Scientist: The target is a lipocalin family protein from Bacteroidota, and its binding site has an unusual centrepiece: a tryptophan in a loop, flanked by phenylalanines and a proline. I want to learn what a small binder needs in order to hold that loop.
Target sequence: MNTQTQTAELETVPHVDLQRYLGKWYDIAHFPQAFQSGCSCTTAEYRLNDDGTLQVINTCNKDGKTKISKGVAKVQDKGINAKLAVTFFWPFAGKYWIIDLARDYSYAVVGHPNRNYLWILSRTAELDAKTYSEILSRVKNKGYDLSKLEKTIHMNN
Starting binder sequence: NFDLEEFFPGMTFTEIIDFPLENYADDPESKPFYKKLRKLRKKKGDKISAEDIEKIMKEVLKENPGIGKKDRKQLKKFLKFLKKKAKSQ

Folding the sequences together gives this model.
């Protein structure tokens, strides 16, 4: 098959240590979504709840205001922890698949099997150009159309 | 206090309904609503109405008594939002 009629199944990383995944992540780049329009300094924070679910805290600056969205993430692939269901507003649960992850957890890439959602996350507000380029190459090889990608503005705001 | 207009800015009634259908994660608590919504959308196409959504929401709540008070409030808020969108086109 040499046509673009069908995209291969999206694979996640083989394992995620959830404890190491917790904490703050900076949104480095993403596919534009209406709910993120006009956002700068975008971050996501994950905390472990007592019931084993994750608290999700997404923050950005928009129109001079800090905007905070809180949700819950549930692990769907126990033992692997790379496929999460994230709910900000019940009953709408969206797929959150960790498809790339640095060995030291310094960056992560979150996608969706339909390839319409992508987030490149980092523990720091910037990624070095070589690391970023390598991430993009792997994302492209996973069937994503990089032309949609937008970088998030951080700092001095 | 979740802002539905901010989450669905400038979206039409049909686009708002299609958003969860496109993005759905398999979550046992929300699956009954997803199944009914998917079937309804397929059956009615662009003729789907806020009244249709209200009907399936009431069915889901009746059939799933374990859905808590917070989630029930969110469904009612979402229905109000949809009715407002349907009225403004």
């Amino acid at each position: 098959m040499n046509t673009q009629t069908q995209t291969a199944e999206l694979e996640t990383v083989p394992h995620v240590d959830l404890q190491r995944y917790l904490g703050k992540w900076y949104d480095i780049a993403h596919f534009p979504q209406a709910f993120q329009s006009g956002c700068s300094c975008t971050t996501a924070e994950y905390r472990l709840n007592d019931d084993g679910t994750l608290q999700v805290i997404n923050t950005c600056n928009k129109d001079g205001k800090t905007k905070i969205s809180k949700g819950v993430a549930k692990v769907q692939d126990k033992g692997i922890n790379a496929k999460l269901a994230v709910t900000f507003f019940w009953p709408f649960a969206g797929k959150y698949w960790i498809i790339d992850l640095a060995r030291d957890y310094s960056y992560a890439v979150v996608g969706h099997p339909n390839r319409n959602y992508l987030w490149i996350l980092s523990r720091t507000a910037e990624l070095d150009a070589k690391t970023y380029s390598e991430i993009l190459s792997r994302v492209k090889n996973k069937g994503y159309d990089l032309s949609k990608l937008e970088k998030t503005i951080h700092m001095n705001n | 206090n979740f802002d539905l207009e901010e989450f669905f800015p400038g979206m039409t009634f049909t686009e708002i309904i299609d958003f969860p259908l496109e993005n759905y994660a398999d979550d046992p608590e929300s699956k009954p609503f997803y199944k009914k919504l998917r079937k309804l959308r397929k059956k009615k196409g662009d003729k789907i109405s806020a009244e249709d959504i209200e009907k399936i929401m009431k069915e889901v709540l009746k059939e799933n008594p374990g859905i808590g008070k917070k989630d029930r409030k969110q469904l009612k808020k979402f229905l109000k939002f949809l009715k407002k969108k349907a009225k403004s086109q």

Colleague: The tryptophan is target Trp90, in the stretch Phe88, Phe89, Trp90, Pro91, Phe92. Lysines surround it, including Lys62, Lys67, Lys74 and Lys95. Everything here, structures and binding effects alike, is computed, not measured. Each replacement is made in the parent sequence, the best design so far, and joins it only if binding is predicted to improve.

Scientist: Start with I67V. Binder Ile67, in the loop before helix 4, lies against target Trp90. Which is predicted to bind more tightly, the mutant or the parent sequence?

Colleague: Neither; they look equivalent in the predictions, so the parent sequence stays. Val67 has no lasting contact with the target, but binder Val60 now rests against Trp90. Valine is slightly shorter than isoleucine, and Val60 may make up for the lost contact.

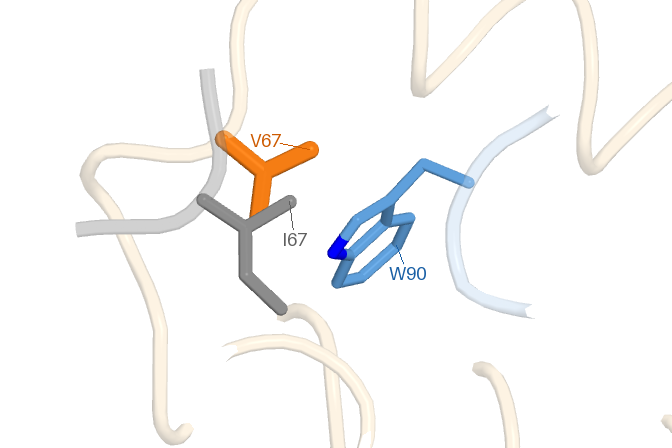
Close-up of I67V beside target Trp90, with the old side chain in gray, the new one in orange and the target's residue in blue. The close-ups each come from a single predicted structure, whose polar contacts are dashed; the description keeps to bonds found in a majority of the models.

Scientist: Next is P9L. Binder Pro9 sits in the N-terminal loop, against target Ala34. True or false: this replacement costs the binder some of its predicted binding?

Colleague: False; predicted binding is retained, though not improved, and Pro9 stays in the parent sequence. Leu9 only grazes Ala34. Meanwhile binder Glu6 forms a salt bridge with target Lys62, an attraction of opposite charges that may offset the looser fit.

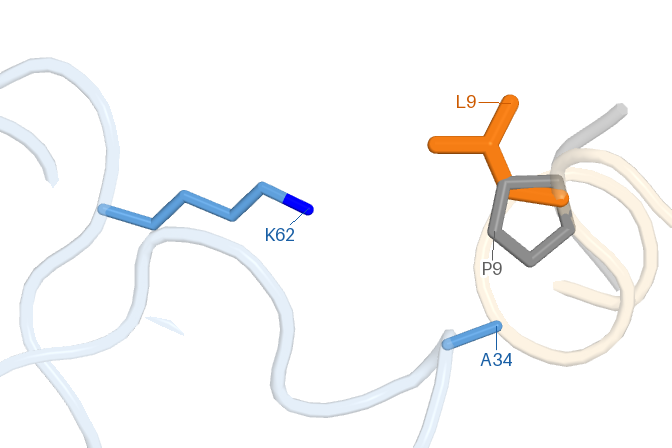
Close-up of P9L with target residues Ala34 and Lys62.

Scientist: Then F2Y, near the binder's N-terminus. Phe2 touches target Phe88 and Phe89. How is binding expected to shift if the binder takes on tyrosine here?

Colleague: It probably doesn't shift, by the predictions, and the parent sequence is unchanged. Tyr2 keeps Phe89 but lets go of Phe88, while binder Pro9 picks up target Phe35. Tyrosine still offers an aromatic ring, which is probably why so little changes.

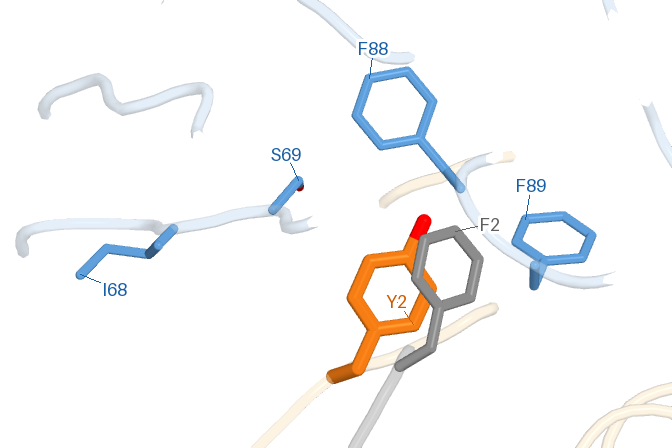
Close-up of F2Y with target residues Phe88 and Phe89.

Scientist: Now S30G, at the start of helix 2. The Ser30 side chain hydrogen-bonds to the backbone of target Pro91 and also touches that proline. Does glycine impair the predicted binding?

Colleague: No; it is predicted to stay intact, with no gain either, so Ser30 remains. Gly30 has no side chain to make that hydrogen bond and makes only slight contact with Trp90 and Pro91. Binder Phe19 gains target Phe35 and Tyr117. The serine's hydrogen bond may simply be worth little here.

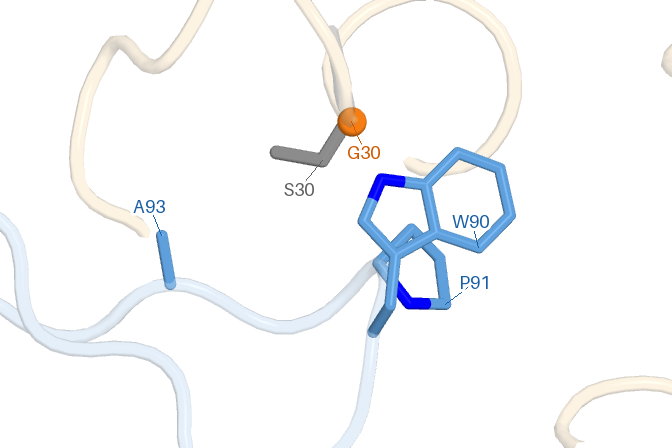
Close-up of S30G with target residues Trp90, Pro91 and Ala93.

Scientist: P20V is in helix 1, where binder Pro20 rests against target Phe92. Is predicted binding better after it, or not?

Colleague: Better, yes, by a plain margin in the predictions, so Val20 joins the parent sequence. Val20 still rests against Phe92. Around it, binder Phe7 and Phe8 reach target Phe89 and Phe19 reaches Phe92, while Phe78 loses Phe92 and Ala25 loses Gly94. More nonpolar contact with the loop may help, but the contacts don't show why valine brings it about.

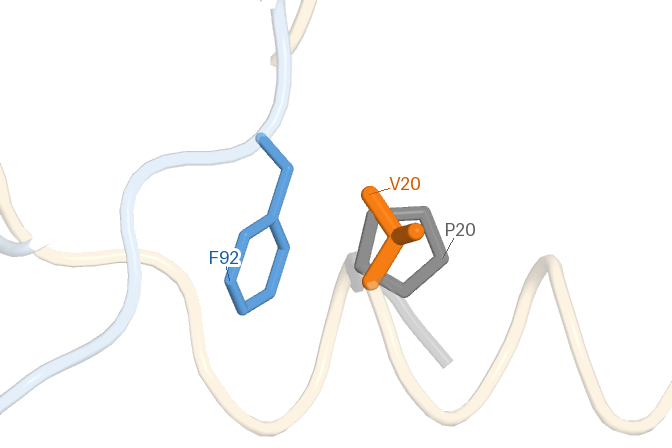
Close-up of P20V with target residue Phe92.

Scientist: With Val20 in place, take Q74M in helix 4. The Gln74 side chain hydrogen-bonds to the backbone of target Trp90 and lies against its ring. Which is predicted to bind more tightly, the mutant or the parent sequence?

Colleague: The parent sequence does; the mutant is predicted to be worse. Met74 moves its contact to Phe89 and the hydrogen bond disappears. Binder Ser30 also loses Trp90, and Phe19 and Asn23 lose Phe92. Methionine can't replace glutamine's polar amide, which probably matters here.

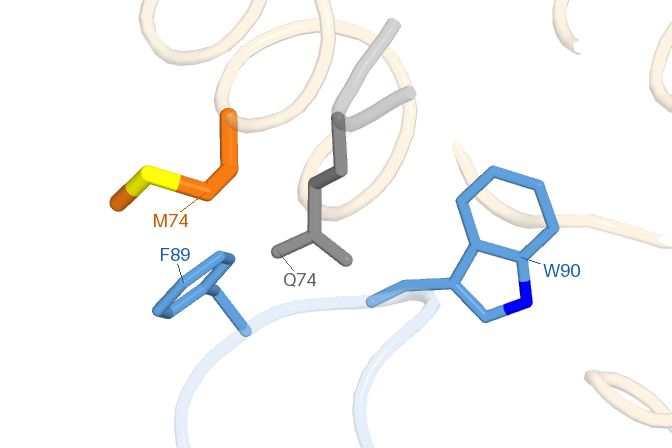
Close-up of Q74M with target residues Phe89 and Trp90.

Scientist: F78Y is also in helix 4. Binder Phe78 lies against target Phe89 and Pro91. True or false: tyrosine costs the binder some of its predicted binding?

Colleague: True; some binding is predicted to be lost, and Phe78 stays. Tyr78 contacts Phe92 instead of Phe89 and Pro91, and binder Phe8 shifts from Phe89 to Phe92. The added hydroxyl is polar, and probably unwelcome among these nonpolar side chains.

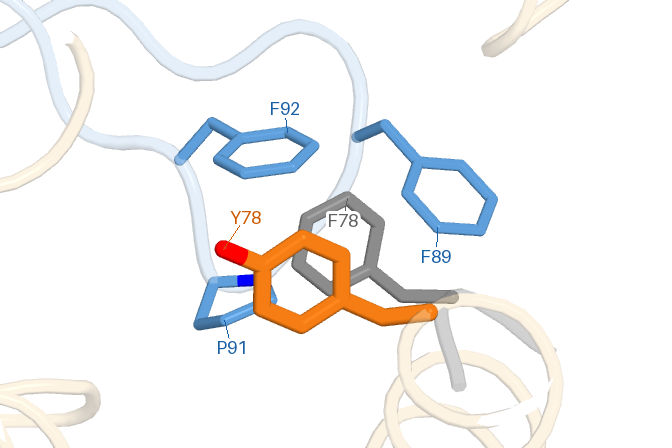
Close-up of F78Y with target residues Phe89, Pro91 and Phe92.

Scientist: What about E22N in helix 1? Binder Glu22 hydrogen-bonds to target Asn114. How is binding expected to shift?

Colleague: It is predicted to weaken a great deal, so Glu22 is kept. Asn22 comes only marginally near target His112 and Asn114, and the hydrogen bond is gone. Asparagine is shorter than glutamate and uncharged, so it probably can't make the same reach.

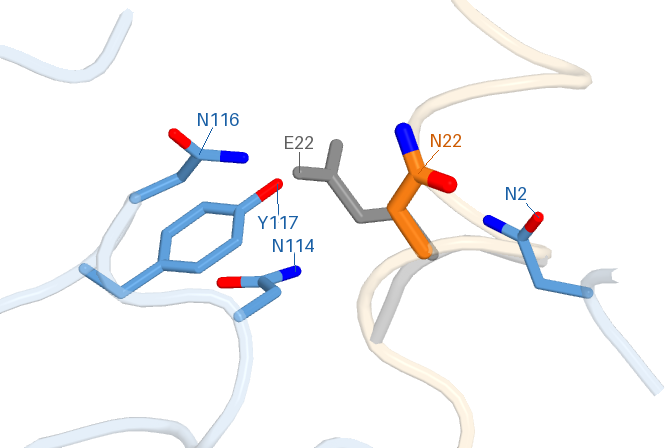
Close-up of E22N with target residues Asn114, Asn116 and Tyr117.

Scientist: Y24L is in the loop after helix 1. Tyr24 rests against target Ala93, and its backbone hydrogen-bonds to target Lys95. Does leucine impair the predicted binding?

Colleague: Yes, it is predicted to be impaired, and the parent sequence stands. Leu24 makes only faint contact with Ala93 and Lys95, and the backbone hydrogen bond is lost too. Leucine is smaller and has no aromatic ring, so it probably covers less of this edge.

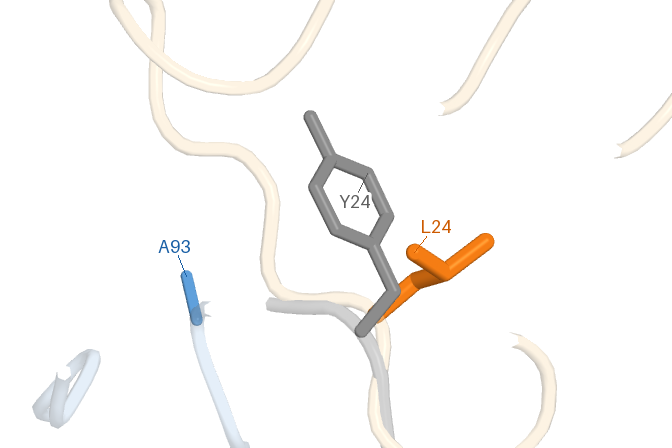
Close-up of Y24L with target residue Ala93.

Scientist: Back to Phe78, still against target Phe89 and Pro91, this time with F78H. Is predicted binding better, or not?

Colleague: Not; it is predicted to be worse, and Phe78 remains. His78 keeps Phe89, and its side chain gains a hydrogen bond to the backbone of Trp90. But binder Gln74 loses its own hydrogen bond there, along with its contact with the Trp90 ring. As with tyrosine, a more polar ring seems a poor match for this spot.

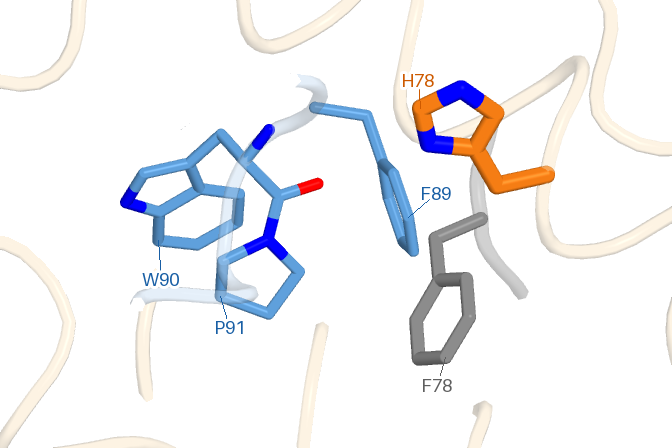
Close-up of F78H with target residues Phe89, Trp90 and Pro91.

Scientist: L4D puts a charge in the N-terminal loop, where binder Leu4 lies against target Phe89. Which is predicted to bind more tightly, the mutant or the parent sequence?

Colleague: The parent sequence, by a wide margin in the predictions. Asp4 has no lasting contact with the target, and neighbouring Phe2 loses Phe88. A charged carboxylate is probably a poor partner for a phenylalanine ring.

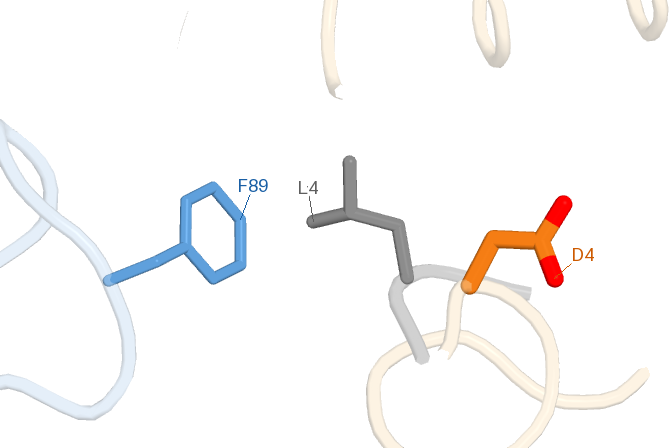
Close-up of L4D with target residue Phe89.

Scientist: D71L does the reverse, swapping a charge for a nonpolar side chain in helix 4. Binder Asp71 rests against target Trp90. True or false: it costs some predicted binding?

Colleague: True; binding is predicted to drop, so Asp71 stays. Yet Leu71 still touches Trp90. Val20 loses Phe92 and Ala25 gains Gly94, but these contacts don't really explain the loss.

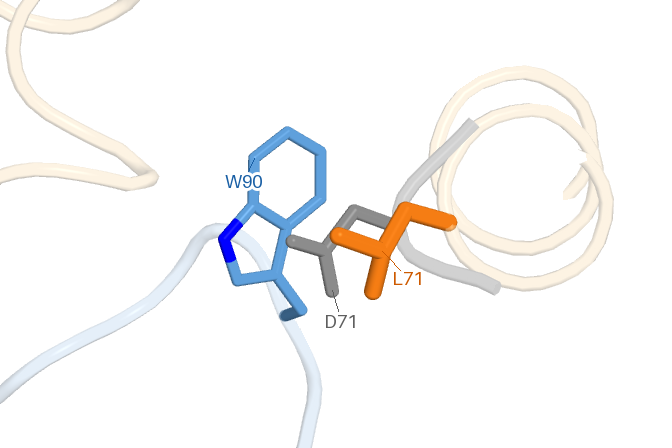
Close-up of D71L with target residue Trp90.

Scientist: F8M is in the N-terminal loop, where binder Phe8 touches target Phe89. How is binding expected to shift?

Colleague: It is predicted to weaken, and the parent sequence keeps Phe8. Met8 contacts Phe92 instead, and binder Asn23 loses target Tyr117. Methionine is nonpolar too but lacks a ring, which may be what is missed.

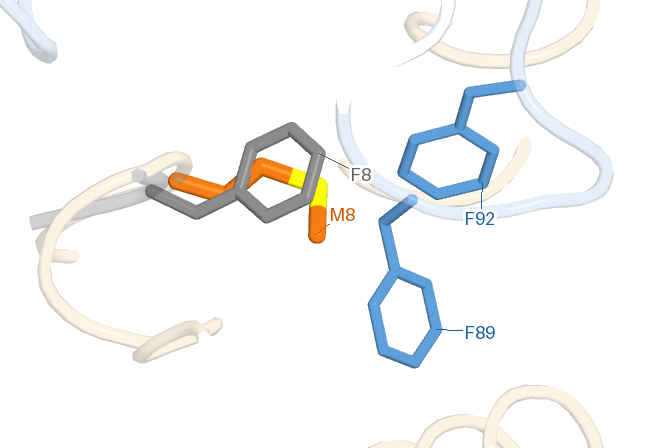
Close-up of F8M with target residues Phe89 and Phe92.

Scientist: Position 30 again, now with S30A. In the current parent sequence, Ser30 touches target Trp90 and Pro91, and its side chain hydrogen-bonds to the backbone of Pro91. Does alanine impair the predicted binding?

Colleague: No, it is predicted to improve it, and by a large margin, so Ala30 joins Val20 in the parent sequence. Ala30 keeps both contacts and gives up the hydrogen bond. Tyr24 gains a backbone-to-backbone hydrogen bond with target Ala93, and Phe8 moves from Phe89 to Phe92. A small nonpolar methyl probably suits Trp90 and Pro91 better than a hydroxyl does; glycine, tried before Val20 was in place, lacks that methyl.

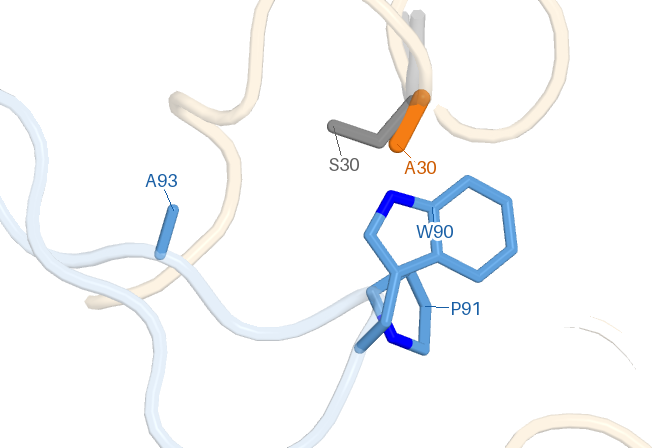
Close-up of S30A with target residues Trp90, Pro91 and Ala93.

Scientist: Y34I is further along helix 2. The Tyr34 side chain hydrogen-bonds to the backbone of target Pro91 and lies against that proline. Is predicted binding better after it, or not?

Colleague: Not; it is predicted to be far worse, and Tyr34 stays. Ile34 has no lasting contact with the target. New hydrogen bonds from binder Asp27 and Glu29 don't appear to compensate. Isoleucine has neither the hydroxyl nor the ring, and this mutant can't say which matters more.

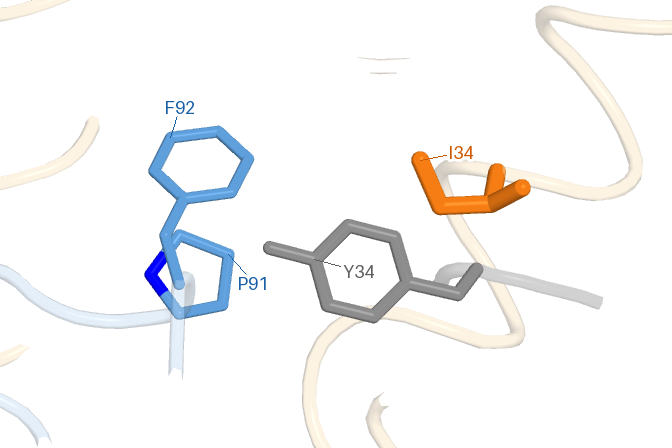
Close-up of Y34I with target residues Pro91 and Phe92.

Scientist: Next door is F33V. Binder Phe33 rests against target Pro91. Which is predicted to bind more tightly, the mutant or the parent sequence?

Colleague: The parent sequence, again by a large predicted margin. Val33 loses Pro91, and binder Asn23 loses its hydrogen bond to target Asn114. Valine is probably too small to fill the space.

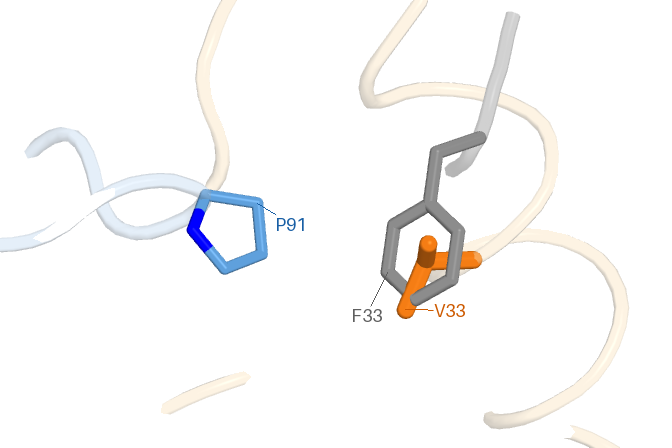
Close-up of F33V with target residue Pro91.

Scientist: And a larger ring, F33W, with the same Pro91 contact at stake? True or false: it costs some predicted binding?

Colleague: True, and the predicted loss is large, so Phe33 stays. Trp33 still touches Pro91, but Asn23 loses both Asn114 and Tyr117, and Glu6 loses Phe35. Tryptophan's extra bulk may disturb the surrounding fit.

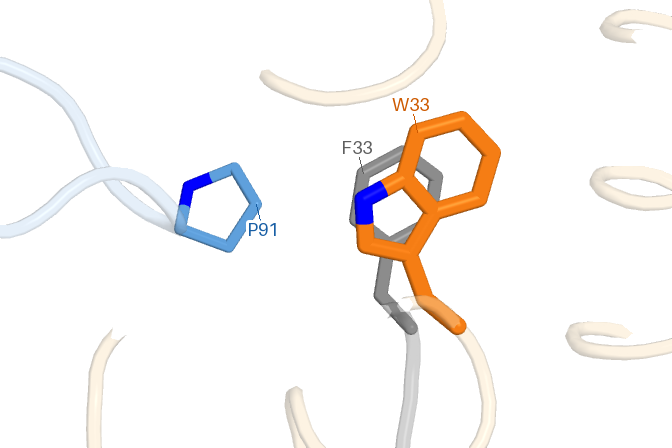
Close-up of F33W with target residue Pro91.

Scientist: Which design is the overall best, then?

Colleague: The one carrying P20V and S30A, predicted to bind far better than the start.
Final binder sequence: NFDLEEFFPGMTFTEIIDFVLENYADDPEAKPFYKKLRKLRKKKGDKISAEDIEKIMKEVLKENPGIGKKDRKQLKKFLKFLKKKAKSQ

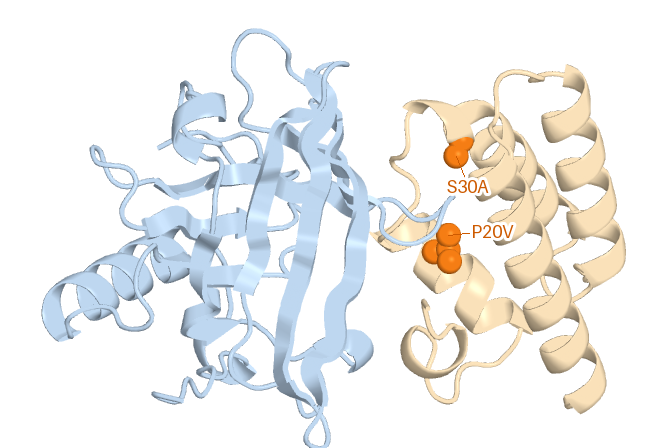
The whole final complex, with the target in pale blue, the binder in pale orange and the side chains that differ from the start as orange spheres.

Scientist: So what does this target want from a binder?

Colleague: Above all, the predictions favor a nonpolar, well-fitted surface over the loop from Phe88 to Phe92. Binder position 33 needs phenylalanine, since both a smaller and a larger side chain do badly. Position 34 favors tyrosine over isoleucine, position 4 leucine over a charge, and positions 8 and 78 phenylalanine. Position 30 favors alanine, small and nonpolar, over serine; position 20 favors valine over proline.

Scientist: Is there any place for polar groups?

Colleague: Yes, at particular points. Gln74 is favored beside the Trp90 backbone and Glu22 near Asn114. Tyr24 is worth keeping at the Ala93 edge, and so is Asp71, though the reason there is unclear. Glu6, Asp26, Asp27 and Glu29 form salt bridges with the target's lysines, which makes chemical sense, but no replacement tests them. Positions 2, 9 and 67 tolerate the one modest change tried at each, all in the starting design. What to avoid is a charge facing Phe89, a polar ring at position 78, or a change of size at position 33.